Biochemist: The target is a Fe2+/Zn2+ uptake regulation protein from Flavobacteriales: MNAEALLKSHGLRKTAGRLAVLALFSKEGKALSHSELQDGVTENVDRVTLYRILESFEQKGILHKVPDDQVSVKYALCDHEHEVGEAHSDNHAHFKCRVCGDTVCLDDSEIPQIQVPKGYVVEGSLLLISGLCAKCA

The starting antibody Fv, numbered sequentially along each chain, is: VH: QVQLVESGPGLVQPSQSLSITCTVSGFSQFGLNIHWVRQSPGKGLEWLGVILVLGQTYYNAAFISRLSITKDNSKSQVFFKMNSLQPNDTAVYYCDREYTRNGEERYWGQGTLVTVSA VL: DVLMTQSPLSLPVSLGDQASISCRSSQTLLKSNGTSSLEWYLQKPGQSPKLLIYKASNRAYGVPDRFSGSGSGTDFTLKISRVEAEDLGVYYCFQNGLYSSTFGGGTKLEIK

This is the structural model for those sequences.
Amino acid sequence: MNAEALLKSHGLRKTAGRLAVLALFSKEGKALSHSELQDGVTENVDRVTLYRILESFEQKGILHKVPDDQVSVKYALCDHEHEVGEAHSDNHAHFKCRVCGDTVCLDDSEIPQIQVPKGYVVEGSLLLISGLCAKCA
Amino acid sequence: QVQLVESGPGLVQPSQSLSITCTVSGFSQFGLNIHWVRQSPGKGLEWLGVILVLGQTYYNAAFISRLSITKDNSKSQVFFKMNSLQPNDTAVYYCDREYTRNGEERYWGQGTLVTVSA
Amino acid sequence: DVLMTQSPLSLPVSLGDQASISCRSSQTLLKSNGTSSLEWYLQKPGQSPKLLIYKASNRAYGVPDRFSGSGSGTDFTLKISRVEAEDLGVYYCFQNGLYSSTFGGGTKLEIK
Repeated sequence: MNAEALLKSHGLRKTAGRLAVLALFSKEGKALSHSELQDGVTENVDRVTLYRILESFEQKGILHKVPDDQVSVKYALCDHEHEVGEAHSDNHAHFKCRVCGDTVCLDDSEIPQIQVPKGYVVEGSLLLISGLCAKCA
Repeated sequence: QVQLVESGPGLVQPSQSLSITCTVSGFSQFGLNIHWVRQSPGKGLEWLGVILVLGQTYYNAAFISRLSITKDNSKSQVFFKMNSLQPNDTAVYYCDREYTRNGEERYWGQGTLVTVSA
Repeated sequence: DVLMTQSPLSLPVSLGDQASISCRSSQTLLKSNGTSSLEWYLQKPGQSPKLLIYKASNRAYGVPDRFSGSGSGTDFTLKISRVEAEDLGVYYCFQNGLYSSTFGGGTKLEIK
């Protein structure tokens, strides 16, 4: 799916700022913090506008927040199309390298099912695996 | 495993268009950035352009006026088109896949030779 | 466009020698996160290029540890600690930018 179709299918008008954010996520292939996004986008997107873009993309299901043991929040592209009007978190593991600090989605993995007491309703799961990536091992 | 296969015409007449299809197999279609690279006989590698996973395209400035890269995700195919070929466009043309989610894998096709008759 | 300059253009060696190949970019490749978007490739005769190093210093999967990349910003080096016959071929540096990418001119590693 292309970037313009992704925006349209989630009820968002295309703007240069939104397209620049999507291009950076497409190129980098990992979770990105607000500061990495601010530094990496080539359009003159001010800090407030970038926060609004990230918020709208998360609310629409284009991005999801990534578990991280750092102070700053990171975002990653959602794996597939998400239905408009439902907030979804991608239900897969993430890997954080303790040396380089990169966090990536483990798209081919599923979070293991954990028994939940009867009557409990699961609304999401987060799994962060920490260690050394191939480059830092 | 992941394979990329370039399929092209072999021989092209001067001033004609070149069309090459890159077919990607053996991997999830998620996270595909596809680069196009050529190599003239006895010379080095020349980057031509890229199509990113969300369909954004960027081209080498020397080729932007005559180059178009598109894709069809449902067929796992990327299409390379270059207009107005001349004999110095004779080269092996490669597609090469950059996997964006894991960050460290590149897979190259075997390349297809395109000869532009003199 | 970013220009990539490799040196030397030809590097004759004996097997077992250390080899060192230099690459310089006309613009910084350093990103705000401290990494540099620089890759190294080896192309053996009759074969497609193969990735050796990405982000200046990270070995690709399956690449022997006798290969190491270093440098940041504009100046980069590929070192081979003990050259083996399978290492012969042409080495290219490659800047992998968001809007454009560029190969260096290549360095041929060959037997004296």

Structural biologist: All structures and binding effects here are computed estimates that await experimental confirmation.

Biochemist: With H: and L: marking the antibody's heavy and light chains, and target residues unprefixed, is binding preserved in the H:F30Y+H:L54S+H:R101D variant?

Structural biologist: No, it's predicted to be greatly reduced. In the starting design, H:Phe30 rests on Asp107, H:Leu54 against Ala3 and Leu22, and H:Arg101 forms a salt bridge with Asp107. The variant has no reliable pose, but serine offers less hydrophobic surface, and aspartate could repel Asp107.

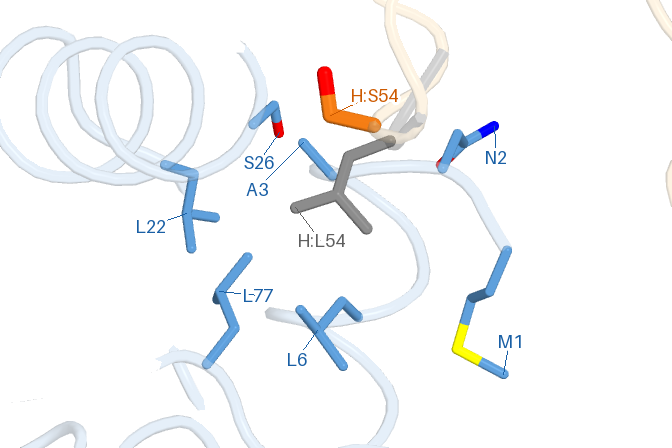
H:L54S laid onto the earlier pose near Ala3 and Leu22, with the old side chain gray, the new one orange and target residues blue. Dashes in these pictures mark polar contacts in a single prediction; a bond that most other predictions lack is treated as absent in the text.

Biochemist: Is H:L52W+H:Y58F+L:S32P a poorer binder than the incumbent, our best design so far?

Structural biologist: Yes, far poorer in the prediction. H:Leu52 sits against Ser26 and Lys27, H:Tyr58 grazes Ala23, and L:Ser32 hydrogen-bonds to Asp39. The new placement is uncertain; tryptophan may crowd the target helix, and proline lacks serine's hydroxyl.

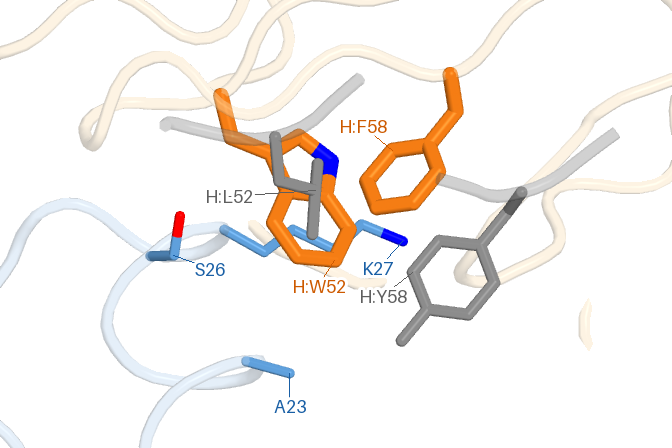
H:L52W and H:Y58F with Ala23, Ser26 and Lys27.

Biochemist: Does H:L54K+H:Q56Y+L:K55R hold on more tightly?

Structural biologist: Seemingly not; its modelled grip loosens sharply, with no dependable pose. Lysine would bring charge to H:Leu54's hydrophobic patch, and tyrosine adds bulk where H:Gln56 meets Ala23. L:Lys55 pairs with Asp102 but lies near Lys30 and Lys135, a possible repulsion that arginine wouldn't relieve.

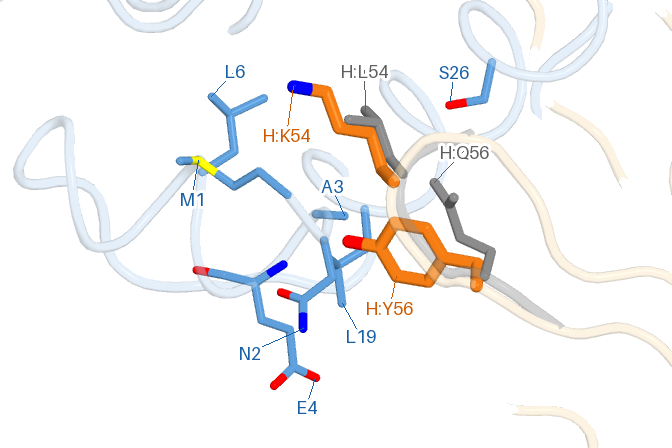
H:L54K and H:Q56Y laid onto the earlier pose near Ala3, Leu6 and Leu19.

Biochemist: Tell me if H:N33P+L:G97D+L:Y99Q compromises binding.

Structural biologist: Yes, predicted binding is severely compromised. H:Asn33 hydrogen-bonds to the Ser26 backbone, L:Gly97 brushes Lys27, and L:Tyr99 leans on Thr42. The new contacts can't be trusted, but proline cannot donate that bond and may distort CDR-H1.

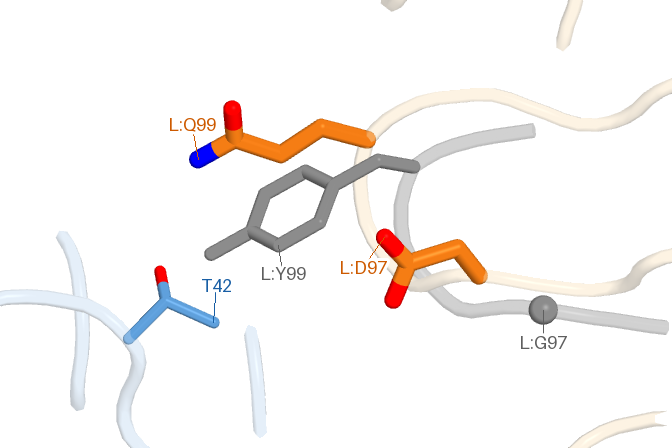
L:Y99Q and L:G97D with Thr42.

Biochemist: Tighter or looser binding after H:L54M+L:S32N+L:Y99E?

Structural biologist: Looser, by the prediction. The swaps alter the contacts with Ala3 and Leu22, Asp39, and Thr42, respectively. Methionine stays hydrophobic, while glutamate trades a ring for a charge. Without a credible pose, the cause remains open.

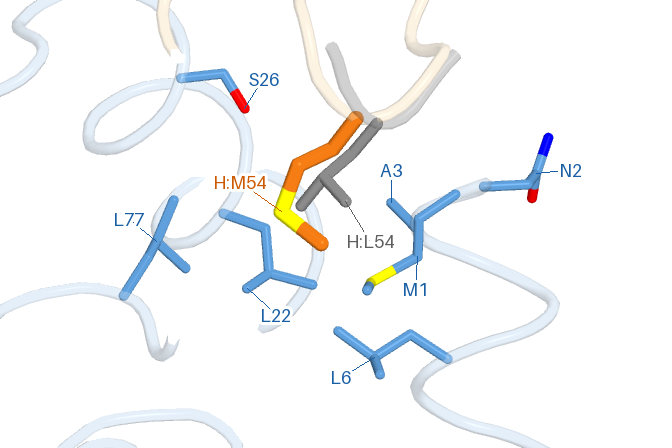
H:L54M with Ala3, Leu6 and Leu22.

Biochemist: Is binding preserved in H:H35K+H:L52I+H:L54P?

Structural biologist: No, it's expected to fall steeply, and no clear pose emerges. H:Leu54 forms a backbone hydrogen bond with Ala3, which proline could disrupt. Isoleucine reshapes the contact with Ser26 and Lys27, and lysine puts a like charge where H:His35 skims Lys27.

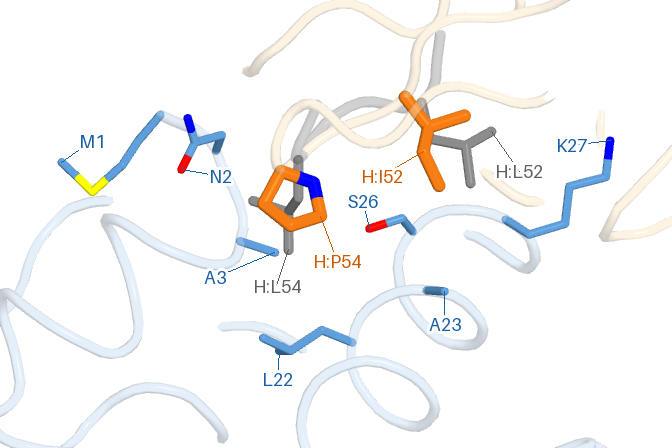
H:L54P and H:L52I laid onto the earlier pose near Ala3, Ser26 and Lys27.

Biochemist: Is L:S32L+L:N58D+L:N96G a poorer binder than the incumbent?

Structural biologist: Yes, it's modelled as poorer. L:Ser32 and L:Asn96 hydrogen-bond to Asp39 and Lys27, and neither replacement has a side chain that can do so. L:Asn58 hardly reaches Lys135. Lost polar contacts are a plausible cause, though the pose is unresolved.

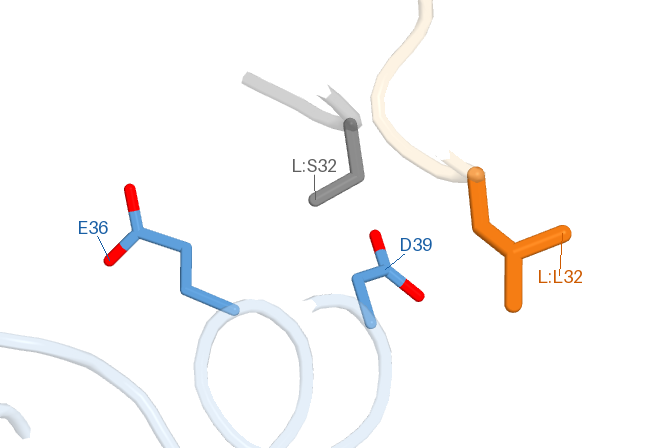
L:S32L with Glu36 and Asp39.

Biochemist: Does H:E98W+L:N33F+L:Y99W hold on more tightly?

Structural biologist: Seemingly not; its computed grip loosens. Tryptophan cannot keep H:Glu98's salt bridge with Lys27. Larger rings also replace L:Asn33, at the fringe near Lys30 and Glu36, and L:Tyr99, on Thr42. Where they settle is unclear.

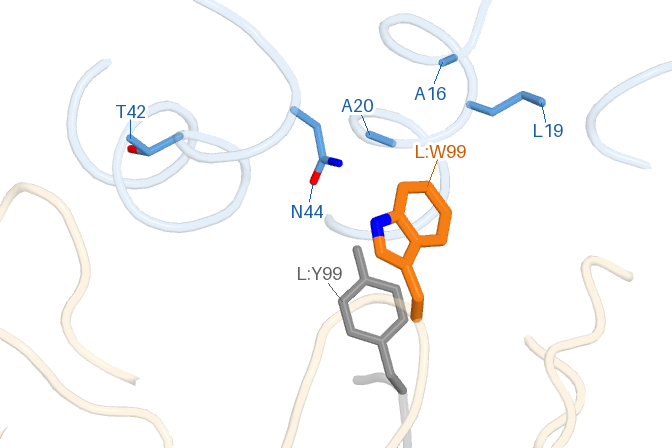
L:Y99W with Ala20, Thr42 and Asn44.

Biochemist: Tell me if H:L54S+H:Y99W+L:K31Y compromises binding.

Structural biologist: Yes, badly, according to the prediction, which finds no convincing pose. H:Tyr99 has no steady target contact to lose. Likelier causes are the shrunken side chain beside Ala3 and Leu22 and the removal of L:Lys31's salt bridge with Glu28.

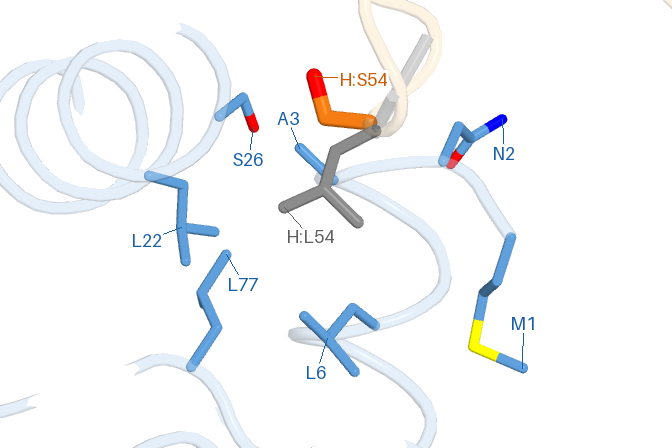
H:L54S laid onto the earlier pose near Ala3, Leu6 and Leu22.

Biochemist: Tighter or looser after H:Q56I+L:L98Q?

Structural biologist: Much looser, as modelled, with the placement in doubt. H:Gln56 touches Ala23, while L:Leu98 nestles against Ala23, Leu24 and Lys27. A polar glutamine may suit that largely hydrophobic spot poorly, but this pair can't separate the two effects.

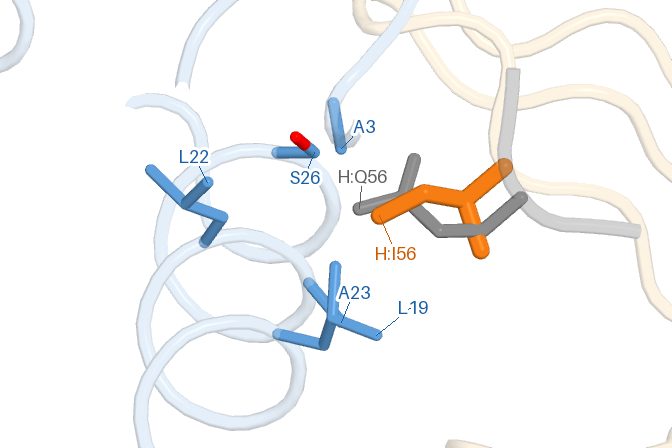
H:Q56I with Ala3, Leu19, Leu22 and Ala23.

Biochemist: Is binding preserved in H:N102Y+L:K31R+L:S37Y?

Structural biologist: Preserved and improved, in the prediction, so this becomes the incumbent. H:Asn102 only grazes Cys105, whereas tyrosine in that CDR-H3 position lies against Val104 and Leu106 and hydrogen-bonds to the backbone of Cys105 and Asp107. L:Arg31 keeps the Glu28 salt bridge, and L:Tyr37 adds a hydrogen bond to Glu28 where serine had no steady contact.

Elsewhere, H:Leu54 and H:Gln56 gain contacts, while L:Lys55 loses both its Asp102 pairing and its closeness to Lys30. The tyrosines' longer reach probably helps, though the swaps share the credit.

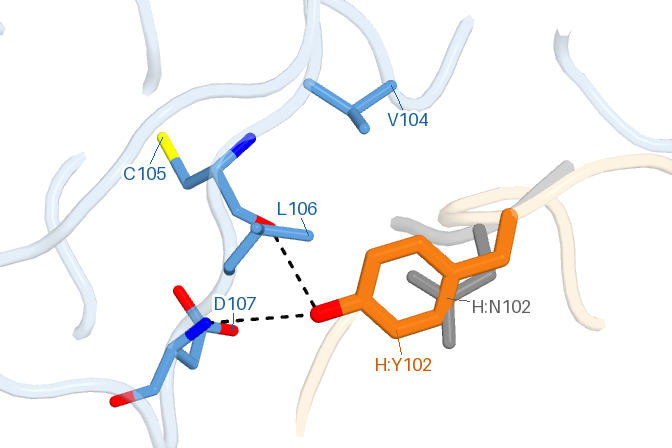
H:N102Y with Val104, Cys105, Leu106 and Asp107.

Biochemist: Is H:F30L+H:N33H+H:L54F a poorer binder than this new incumbent?

Structural biologist: Yes, far poorer by the computed estimate. H:Phe30 now covers Leu77, Cys78 and Asp79, and H:Leu54 touches Ala3, Leu6, Leu22 and Leu77. Both stay hydrophobic, while histidine may miss H:Asn33's bond to the Ser26 backbone. No trustworthy pose shows which matters.

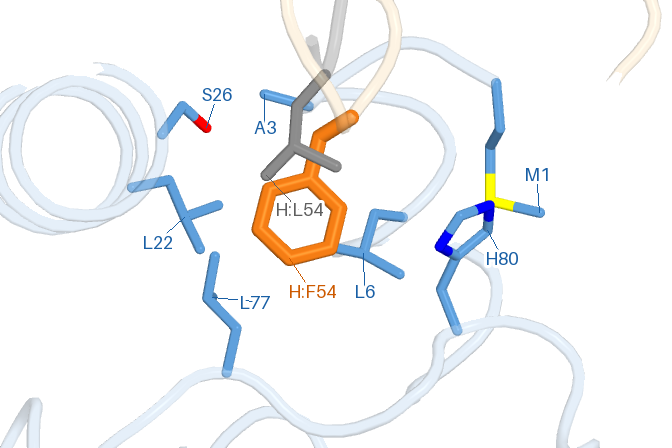
H:L54F with Ala3, Leu6, Leu22 and Leu77.

Biochemist: Does H:L52A+H:T100N hold on more tightly?

Structural biologist: Seemingly not; its predicted grip is far weaker and its pose uncertain. H:Leu52 spans Ala23, Ser26 and Lys27, so alanine could leave a gap. H:Thr100 only skirts the stretch from Ser26 to Gly29, but its swap may contribute too.

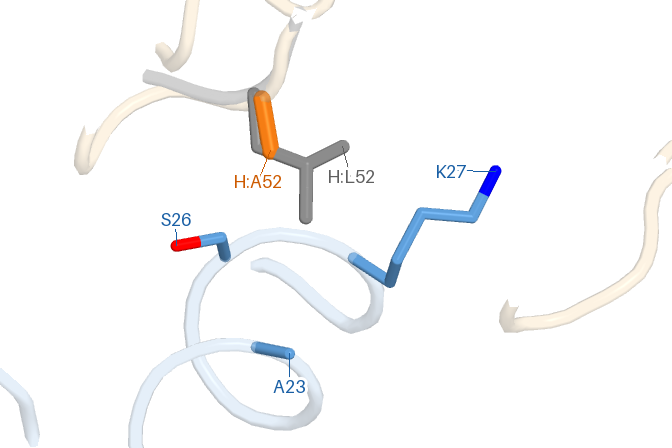
H:L52A laid onto the earlier pose near Ala23, Ser26 and Lys27.

Biochemist: Tell me if H:V53M+L:Y54N+L:G97E compromises binding.

Structural biologist: It doesn't; it strengthens predicted binding, and this variant becomes the incumbent. The swapped sites explain little: H:Met53 rests on Ser26 as valine does, L:Asn54 gives up a faint framework contact with Lys135, and L:Glu97 still only brushes Lys27.

The gain may be indirect. H:Glu104 forms a salt bridge with Lys135, L:Arg31 settles against Asp39, and L:Ser32 now bonds to Asp39 through its backbone. Meanwhile, H:Leu52 slips off Lys27 and H:Leu54 off Leu77.

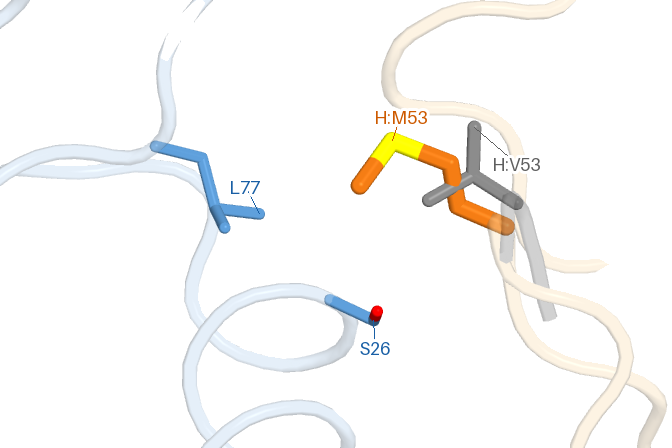
H:V53M with Ser26 and Leu77.

Biochemist: Tighter or looser after H:F30H+H:E98Y?

Structural biologist: Looser, in the model. H:His30 keeps phenylalanine's contact with Asp79, adds a hydrogen bond to it and reaches Asp107. But H:Tyr98 scarcely meets Lys27, where glutamate forms a salt bridge, and H:Gln56 loses its bonds to the Leu19 and Ala23 backbone. Both variants that remove H:Glu98 fare worse, suggesting its charge matters.

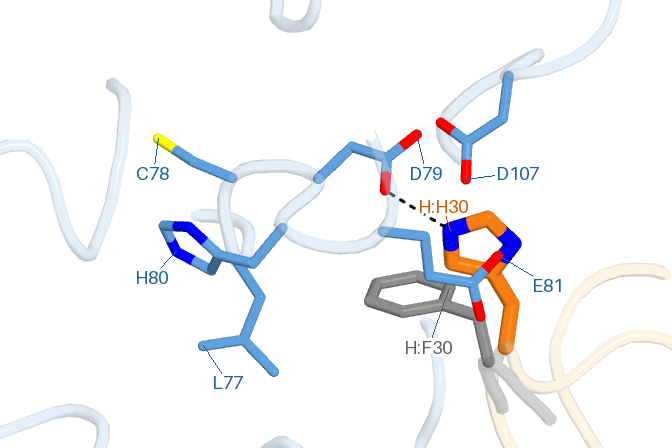
H:F30H with Leu77, Asp79 and Asp107.

Biochemist: Is binding preserved in H:F30T+H:M53Y?

Structural biologist: Yes, essentially preserved in the prediction, and the incumbent stays. H:Thr30 gives up the Asp79 contact and just grazes Glu81, while H:Tyr53 only brushes Met1 and Ser26, where methionine sits snugly on Ser26. Lighter contact costs little, so these positions appear tolerant.

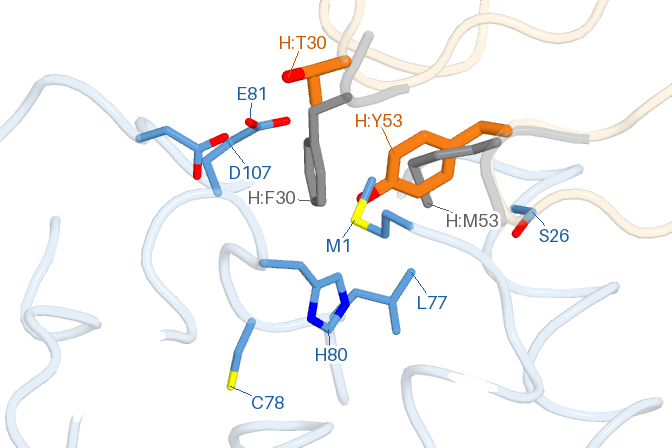
H:M53Y and H:F30T with Met1, Ser26 and Glu81.

Biochemist: Is H:L54Y+H:Q56I a poorer binder than the incumbent?

Structural biologist: No, it's predicted to be a better binder and takes over. H:Tyr54 keeps the backbone bond with Ala3 and lies against Asn2, Ala3 and Leu6, leaving Leu22. H:Ile56 gives up glutamine's hydrogen bonds but covers Leu19 and Leu22 as well as Ala3 and Ala23. H:Asn33 and H:Met53 gain bonds to Ser26, and H:Leu52 shifts from Ser26 to Lys27, which L:Leu98 releases.

The pair seems to cover this hydrophobic helical surface better together. H:Q56I also appears in a much weaker variant, so either L:L98Q does the harm there or isoleucine needs these newer neighbours.

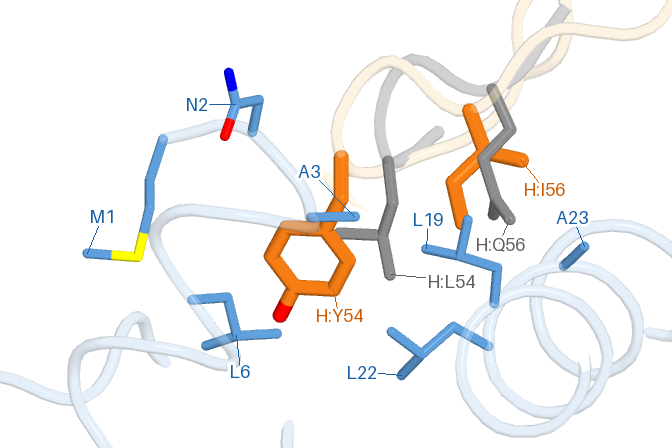
H:L54Y and H:Q56I with Asn2, Ala3, Leu6, Leu19, Leu22 and Ala23.

Biochemist: Which design comes out best overall?

Structural biologist: That last variant, which carries H:V53M+H:L54Y+H:Q56I+H:N102Y+L:K31R+L:S37Y+L:Y54N+L:G97E. It is predicted to bind far better than the start, with moderate confidence in its interface.

Its sequence is: VH: QVQLVESGPGLVQPSQSLSITCTVSGFSQFGLNIHWVRQSPGKGLEWLGVILMYGITYYNAAFISRLSITKDNSKSQVFFKMNSLQPNDTAVYYCDREYTRYGEERYWGQGTLVTVSA VL: DVLMTQSPLSLPVSLGDQASISCRSSQTLLRSNGTSYLEWYLQKPGQSPKLLINKASNRAYGVPDRFSGSGSGTDFTLKISRVEAEDLGVYYCFQNELYSSTFGGGTKLEIK

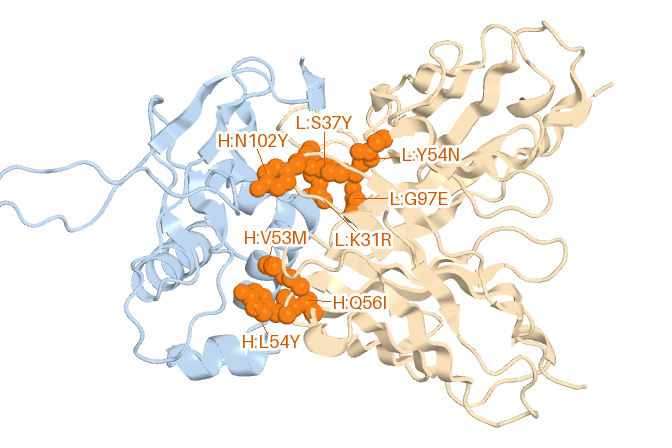
The final complex, with the target pale blue, the binder pale orange and side chains that differ from the start as orange spheres.

Biochemist: What does this target want from a binder?

Structural biologist: The predictions favor hydrophobic cover for the helical surface from Ala3 and Leu6 to Leu19 through Leu24, supplied by H:Leu52, H:Tyr54, H:Ile56 and L:Leu98, with H:54 keeping its backbone bond to Ala3. A ring alone is no guarantee there, since the phenylalanine variant fares badly.

Beside that patch, they favor polar partners: H:Asn33 for Ser26, acidic H:Glu98 and L:Asn96 for Lys27, L:Tyr37 for Glu28, and L:Ser32 for Asp39. From Val104 to Asp107, they favor H:Tyr102 for packing and hydrogen bonds, with positively charged H:Arg101 facing Asp107. H:30 and H:53 look more forgiving.

They disfavor variants that shrink H:52, make H:54 small or charged, put polar residues at L:98, introduce proline at contact positions, or remove the charges facing Lys27 and Asp107. Since every swap comes with others, each of these preferences is an inference.